Client: Which surface of the target does this nanobody cover?

Consultant: A helix rich in glutamates, the strand beside it and the loop joining them, on 4a-hydroxytetrahydrobiopterin dehydratase from Chromatiaceae. All structures and outcomes here come from computation, with nothing measured in an assay.

Client: Here is the target: MRNESHKGESHEGPGWHGWTRRERPLRLERRLEFPDYEATRVFLEQAGELSEAMDVYPNLSFGRTYANLTIFADEDSGELTAQAQTFAERIEQLLG

And the starting nanobody: QLQLVESGGGLVQAGGSLRLSCTASGSSYNMGWFRQGPGKEREFVAYIRGKKGLKYYADSVKGRFTISRDNAKNTLYLQMNSLKSEDTAVYYCAAPEGGIFEYGVWGKGTRVTVSS

How do they meet?

Consultant: Numbering runs sequentially along each chain, without an antibody scheme. Binder K55 and Y57 pair backbone to backbone with target L60 and F62, while binder Y56 and F101 rest against target L44 and F62. This is our initial working design, and each trial is compared with the best design so far.

Client: The first trial changes the binder's G to A at position 50 and G to I at position 99. That would impair recognition of the target. True?

Consultant: True, predicted recognition is greatly impaired. The glycines only graze target E52 and R41, and the variant has no reliable placement. Glycine may allow a tight fit or an unusual backbone bend, but neither substitution can be singled out.

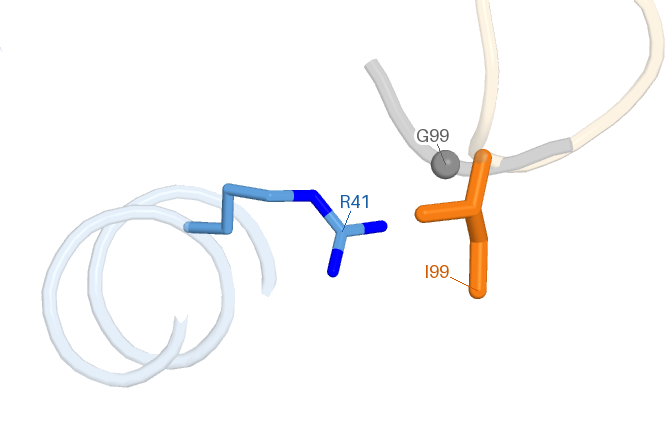
G to I at position 99, overlaid on the earlier pose near target R41, with the old side chain gray, the new one orange and target residues blue. These views use one predicted model apiece and draw its polar contacts as dashes; the text follows the consensus of the predictions, so the two can differ.

Client: With K to R at position 51 and E to D at position 102, does it hold on as well as before?

Consultant: Yes, about as well, by prediction. Faint contacts with target E52 and R41 fade, suggesting that they contribute little. The working design stays.

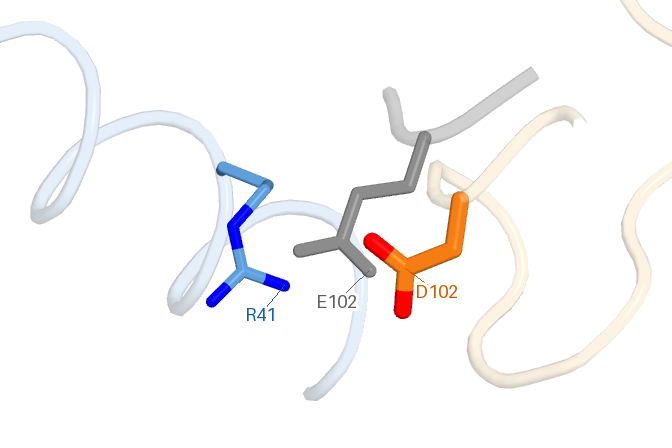
E to D at position 102, with target R41.

Client: Do R to N at position 49 and F to L at position 101 weaken or strengthen the association?

Consultant: They weaken it sharply in the prediction. Binder R49 hydrogen-bonds to the backbone of target G48, and binder F101 nestles among target Y37, R41, L44 and F62. Smaller side chains may fall short of these partners, though the variant's position is too uncertain to tell.

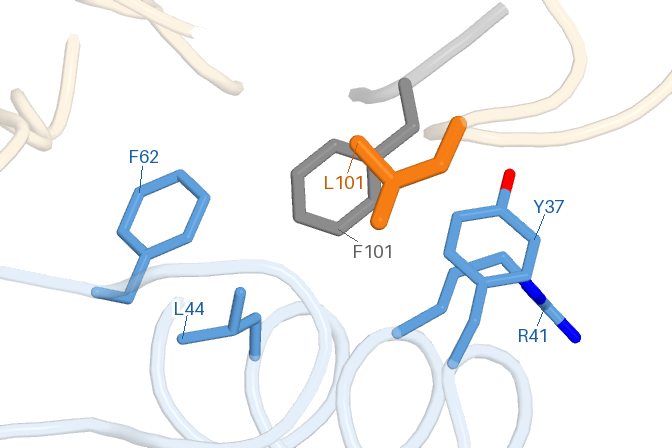
F to L at position 101, with target Y37, R41, L44 and F62.

Client: Would I regret ordering Y to Q at position 56 with F to I at position 101?

Consultant: Probably; predicted binding gets much worse, with no dependable arrangement of the complex. Both original rings cover target L44 and F62, so removing them together plausibly strips the interface's hydrophobic centre.

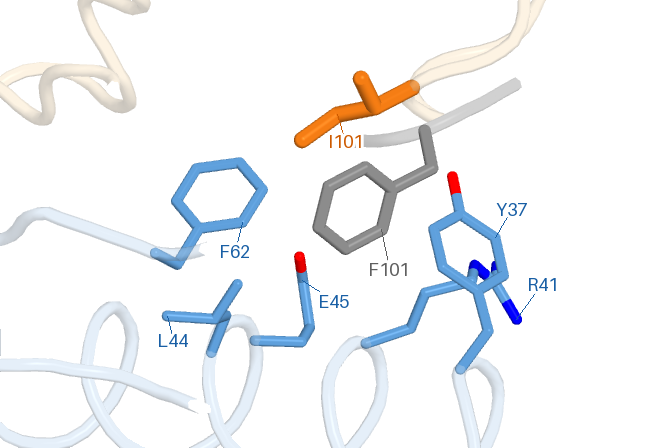
F to I at position 101, overlaid on the earlier pose with target Y37, R41, L44, E45 and F62.

Client: R to K at position 49 with E to V at position 97 would impair recognition. True?

Consultant: Not true; recognition is predicted to improve, and this becomes the working design. Lysine trades arginine's hydrogen bond to target G48 for a salt bridge with target E52, and binder F101 gains contact with target E45. Position 97 has no lasting contact either way, although shedding a negative charge could suit this acidic surface.

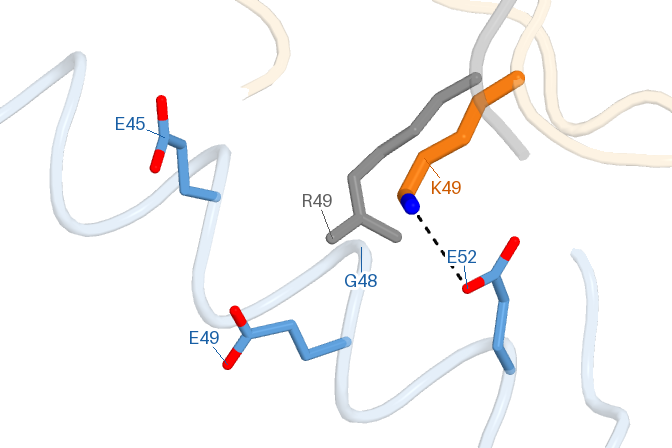
R to K at position 49, with target E45, G48, E49 and E52.

Client: Does the variant with L to M at position 54 still hold on as well?

Consultant: Yes, its predicted hold is about the same, so leucine stays. Methionine keeps target P58 and L60 and exchanges target Y57 for A47 and S51, while binder F101 loses target E45. Either nonpolar chain seems to fit.

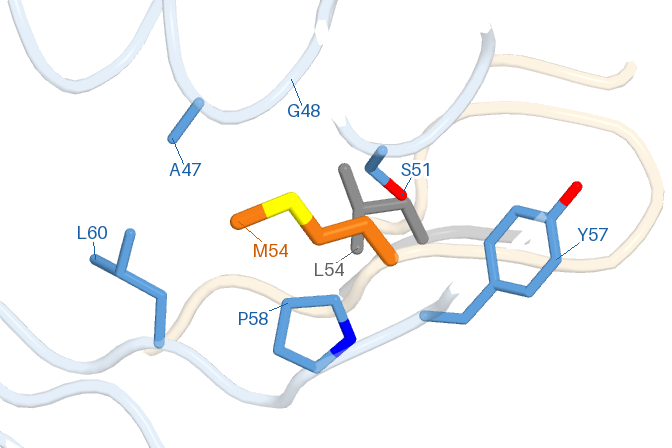
L to M at position 54, with target A47, G48, S51, Y57, P58 and L60.

Client: Do L to Y at position 54 and F to Y at position 101 weaken or strengthen the association?

Consultant: They greatly weaken the modelled association, and no convincing complex emerges. Binder L54 sits against target Y57, P58 and L60, where a ring might be too bulky. At position 101, the added hydroxyl might be costly to bury near target L44 and F62. Either could be responsible.

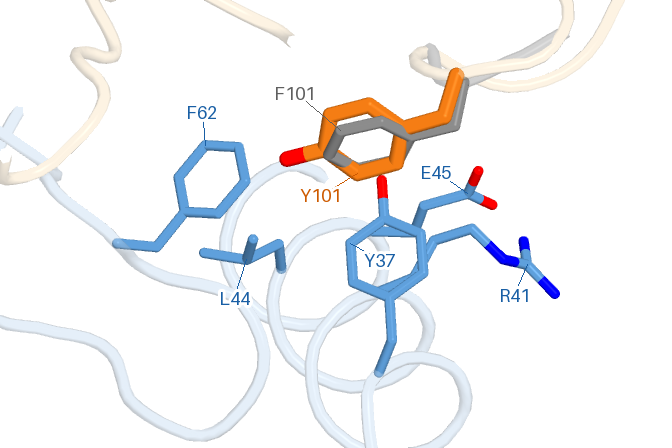
F to Y at position 101, overlaid on the earlier pose with target Y37, R41, L44, E45 and F62.

Client: Is G to L at position 50 with F to L at position 101 an order I'd regret?

Consultant: Probably; expected binding is far worse, and the binder's placement is unresolved. Leucine adds bulk where glycine skims target E52, and the ring against target R41, L44, E45 and F62 is gone. Crowding and lost packing are both plausible.

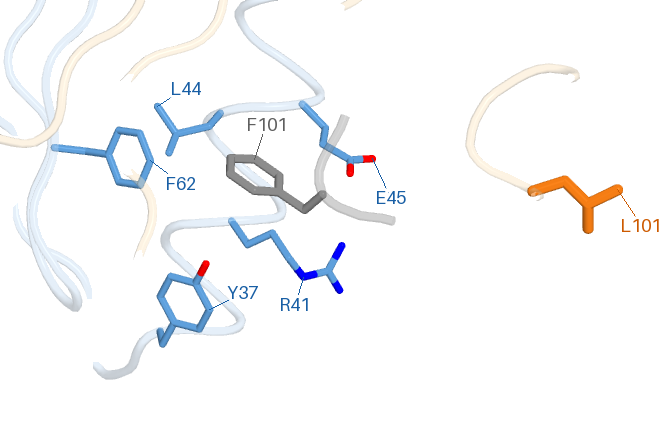
F to L at position 101, overlaid on the earlier pose with target Y37, R41, L44, E45 and F62.

Client: G to N at position 50 with G to H at position 99 would impair recognition. True?

Consultant: True, and severely, the prediction says. The new residues brush target E52 and E45 much as the glycines do, with asparagine also grazing target Y57. Binder F101 loses target E45, but these small shifts hardly explain such a drop.

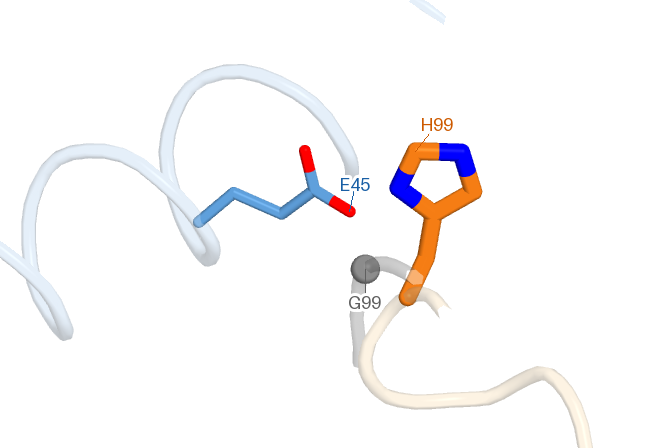
G to H at position 99, with target E45.

Client: With P to A at position 96 and G to S at position 99, does it hold on as well?

Consultant: Yes, and even better in the prediction, so both join the working design. Serine hydrogen-bonds to target E45, which glycine scarcely reaches, and a small hydroxyl is a natural partner for a carboxylate. Position 96 makes no persistent contact before or after, so any effect there is presumably indirect.

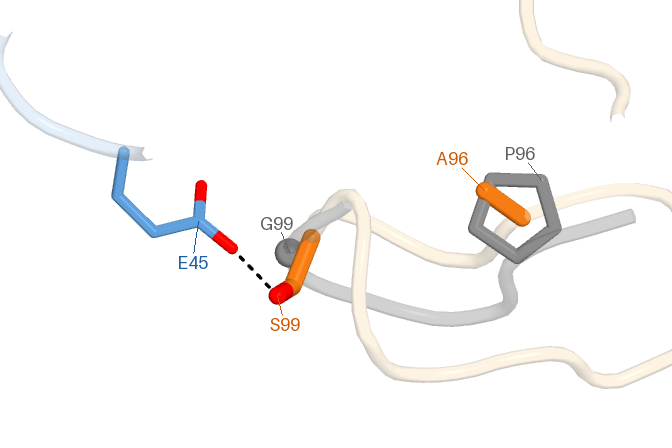
G to S at position 99 and P to A at position 96, with target E45.

Client: Do K to G at position 49 and K to N at position 55 weaken or strengthen the association?

Consultant: They weaken the computed association drastically, leaving no trustworthy placement. Glycine cannot form the salt bridge with target E52, a likely cost. Binder K55 only lightly touches target P58 and L60 here, but its substitution may matter too.

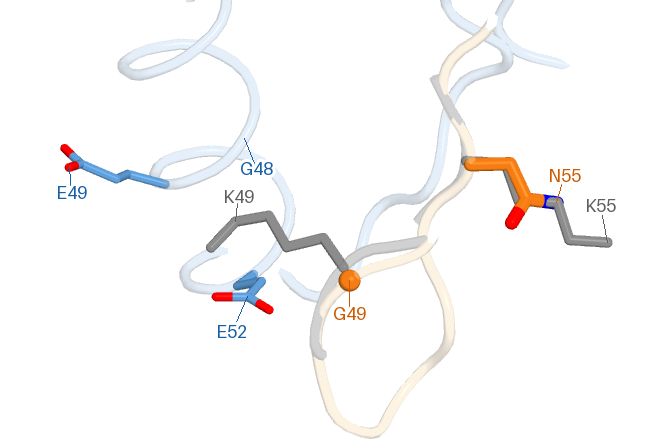
K to G at position 49 and K to N at position 55, overlaid on the earlier pose with target G48, E49 and E52.

Client: Would I regret ordering K to R at position 49 alone?

Consultant: Probably; predicted binding gets worse. Arginine keeps the bridge to target E52, adds a hydrogen bond to target G48's backbone and touches target E49, so the contacts don't explain the loss. This trial does isolate a preference for lysine.

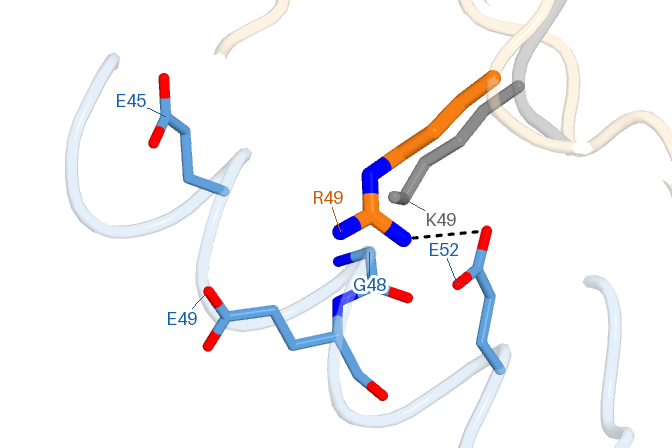
K to R at position 49, with target E45, G48, E49 and E52.

Client: K to R at position 49 with S to G at position 99 would impair recognition. True?

Consultant: True, predicted recognition falls steeply. Arginine makes the same contacts as in the previous trial, but the serine's hydrogen bond to target E45 disappears. The larger drop suggests that serine contributes in its own right.

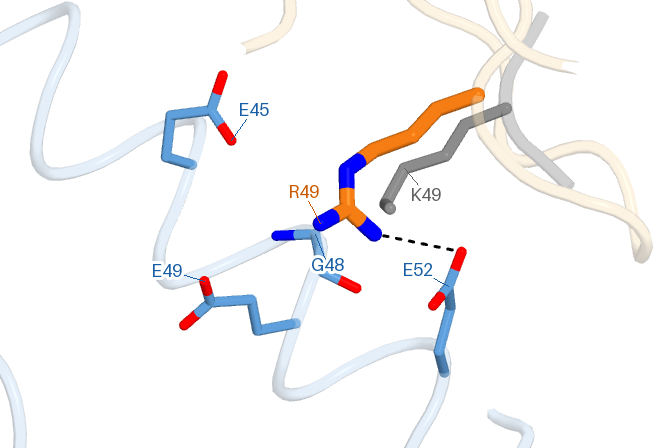
K to R at position 49, with target E45, G48, E49 and E52.

Client: With K to Y at position 49, does it still hold on as well?

Consultant: No, it is predicted to hold far less well, without a settled position on the target. Tyrosine lacks lysine's charge for target E52, and its ring may fit poorly against the helix at target G48.

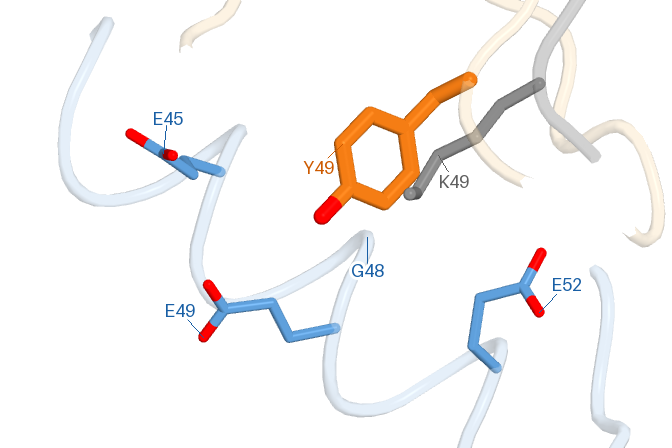
K to Y at position 49, with target E45, G48, E49 and E52.

Client: Does I to L at position 100 weaken or strengthen the association?

Consultant: It strengthens the predicted association and enters the working design. Isoleucine lies against target L44 and E45, its backbone hydrogen-bonding to the latter. Leucine leans on target F62 instead, and binder K55 regains its backbone pairing with target L60. As the side chains are isomers, shape is the likely reason.

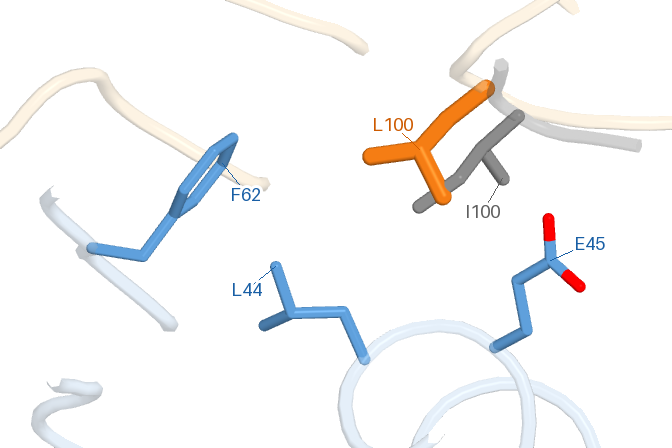
I to L at position 100, with target L44, E45 and F62.

Client: On that background, would I regret ordering K to R at position 49?

Consultant: Probably; computed binding gets worse, so lysine stays. Arginine forms salt bridges with target E45 and E52, and the backbone of binder L100 gains a hydrogen bond to target E45. Again, the richer contacts leave the decline unexplained.

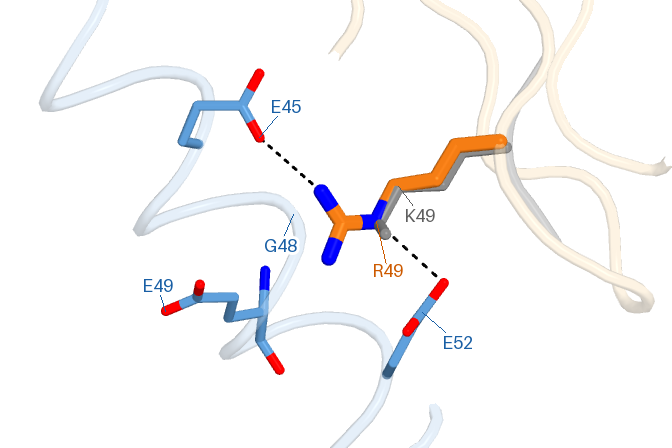
K to R at position 49, with target E45, G48, E49 and E52.

Client: Which design is best overall?

Consultant: The one carrying K49, A96, V97, S99 and L100, predicted to bind far better than the start, with a confidently modelled interface: QLQLVESGGGLVQAGGSLRLSCTASGSSYNMGWFRQGPGKEREFVAYIKGKKGLKYYADSVKGRFTISRDNAKNTLYLQMNSLKSEDTAVYYCAAAVGSLFEYGVWGKGTRVTVSS

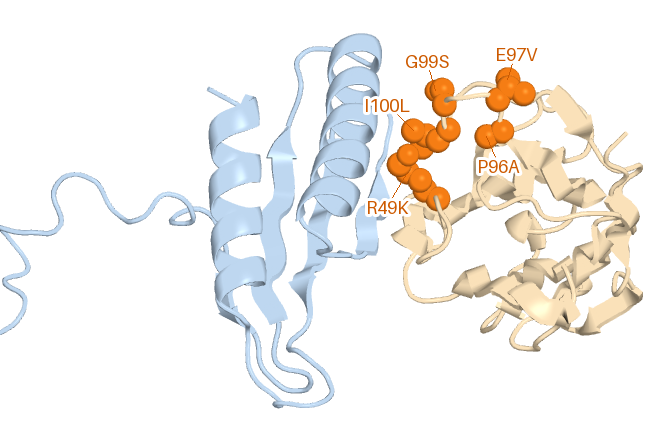
The whole final complex, with the target pale blue, the binder pale orange and side chains that differ from the start as orange spheres.

Client: So what does this target want from a binder?

Consultant: The predictions favor backbone pairing from binder K55 and Y57 to target L60 and F62, surrounded by hydrophobic packing: binder Y56 and F101 over target L44 and F62, leucine at position 100, and leucine or methionine at 54. Along the acidic helix, they favor lysine at binder position 49 for target E52 and serine at 99 for target E45. Binder K52 also pairs with target D55, and binder D59 with target S61, Y66 and N68, though neither is varied here.

They disfavor arginine and especially tyrosine at binder position 49. Replacing binder G50, Y56 or F101, putting tyrosine at 54 or placing a bulky residue at 99 also looks risky, though that evidence comes only from paired substitutions.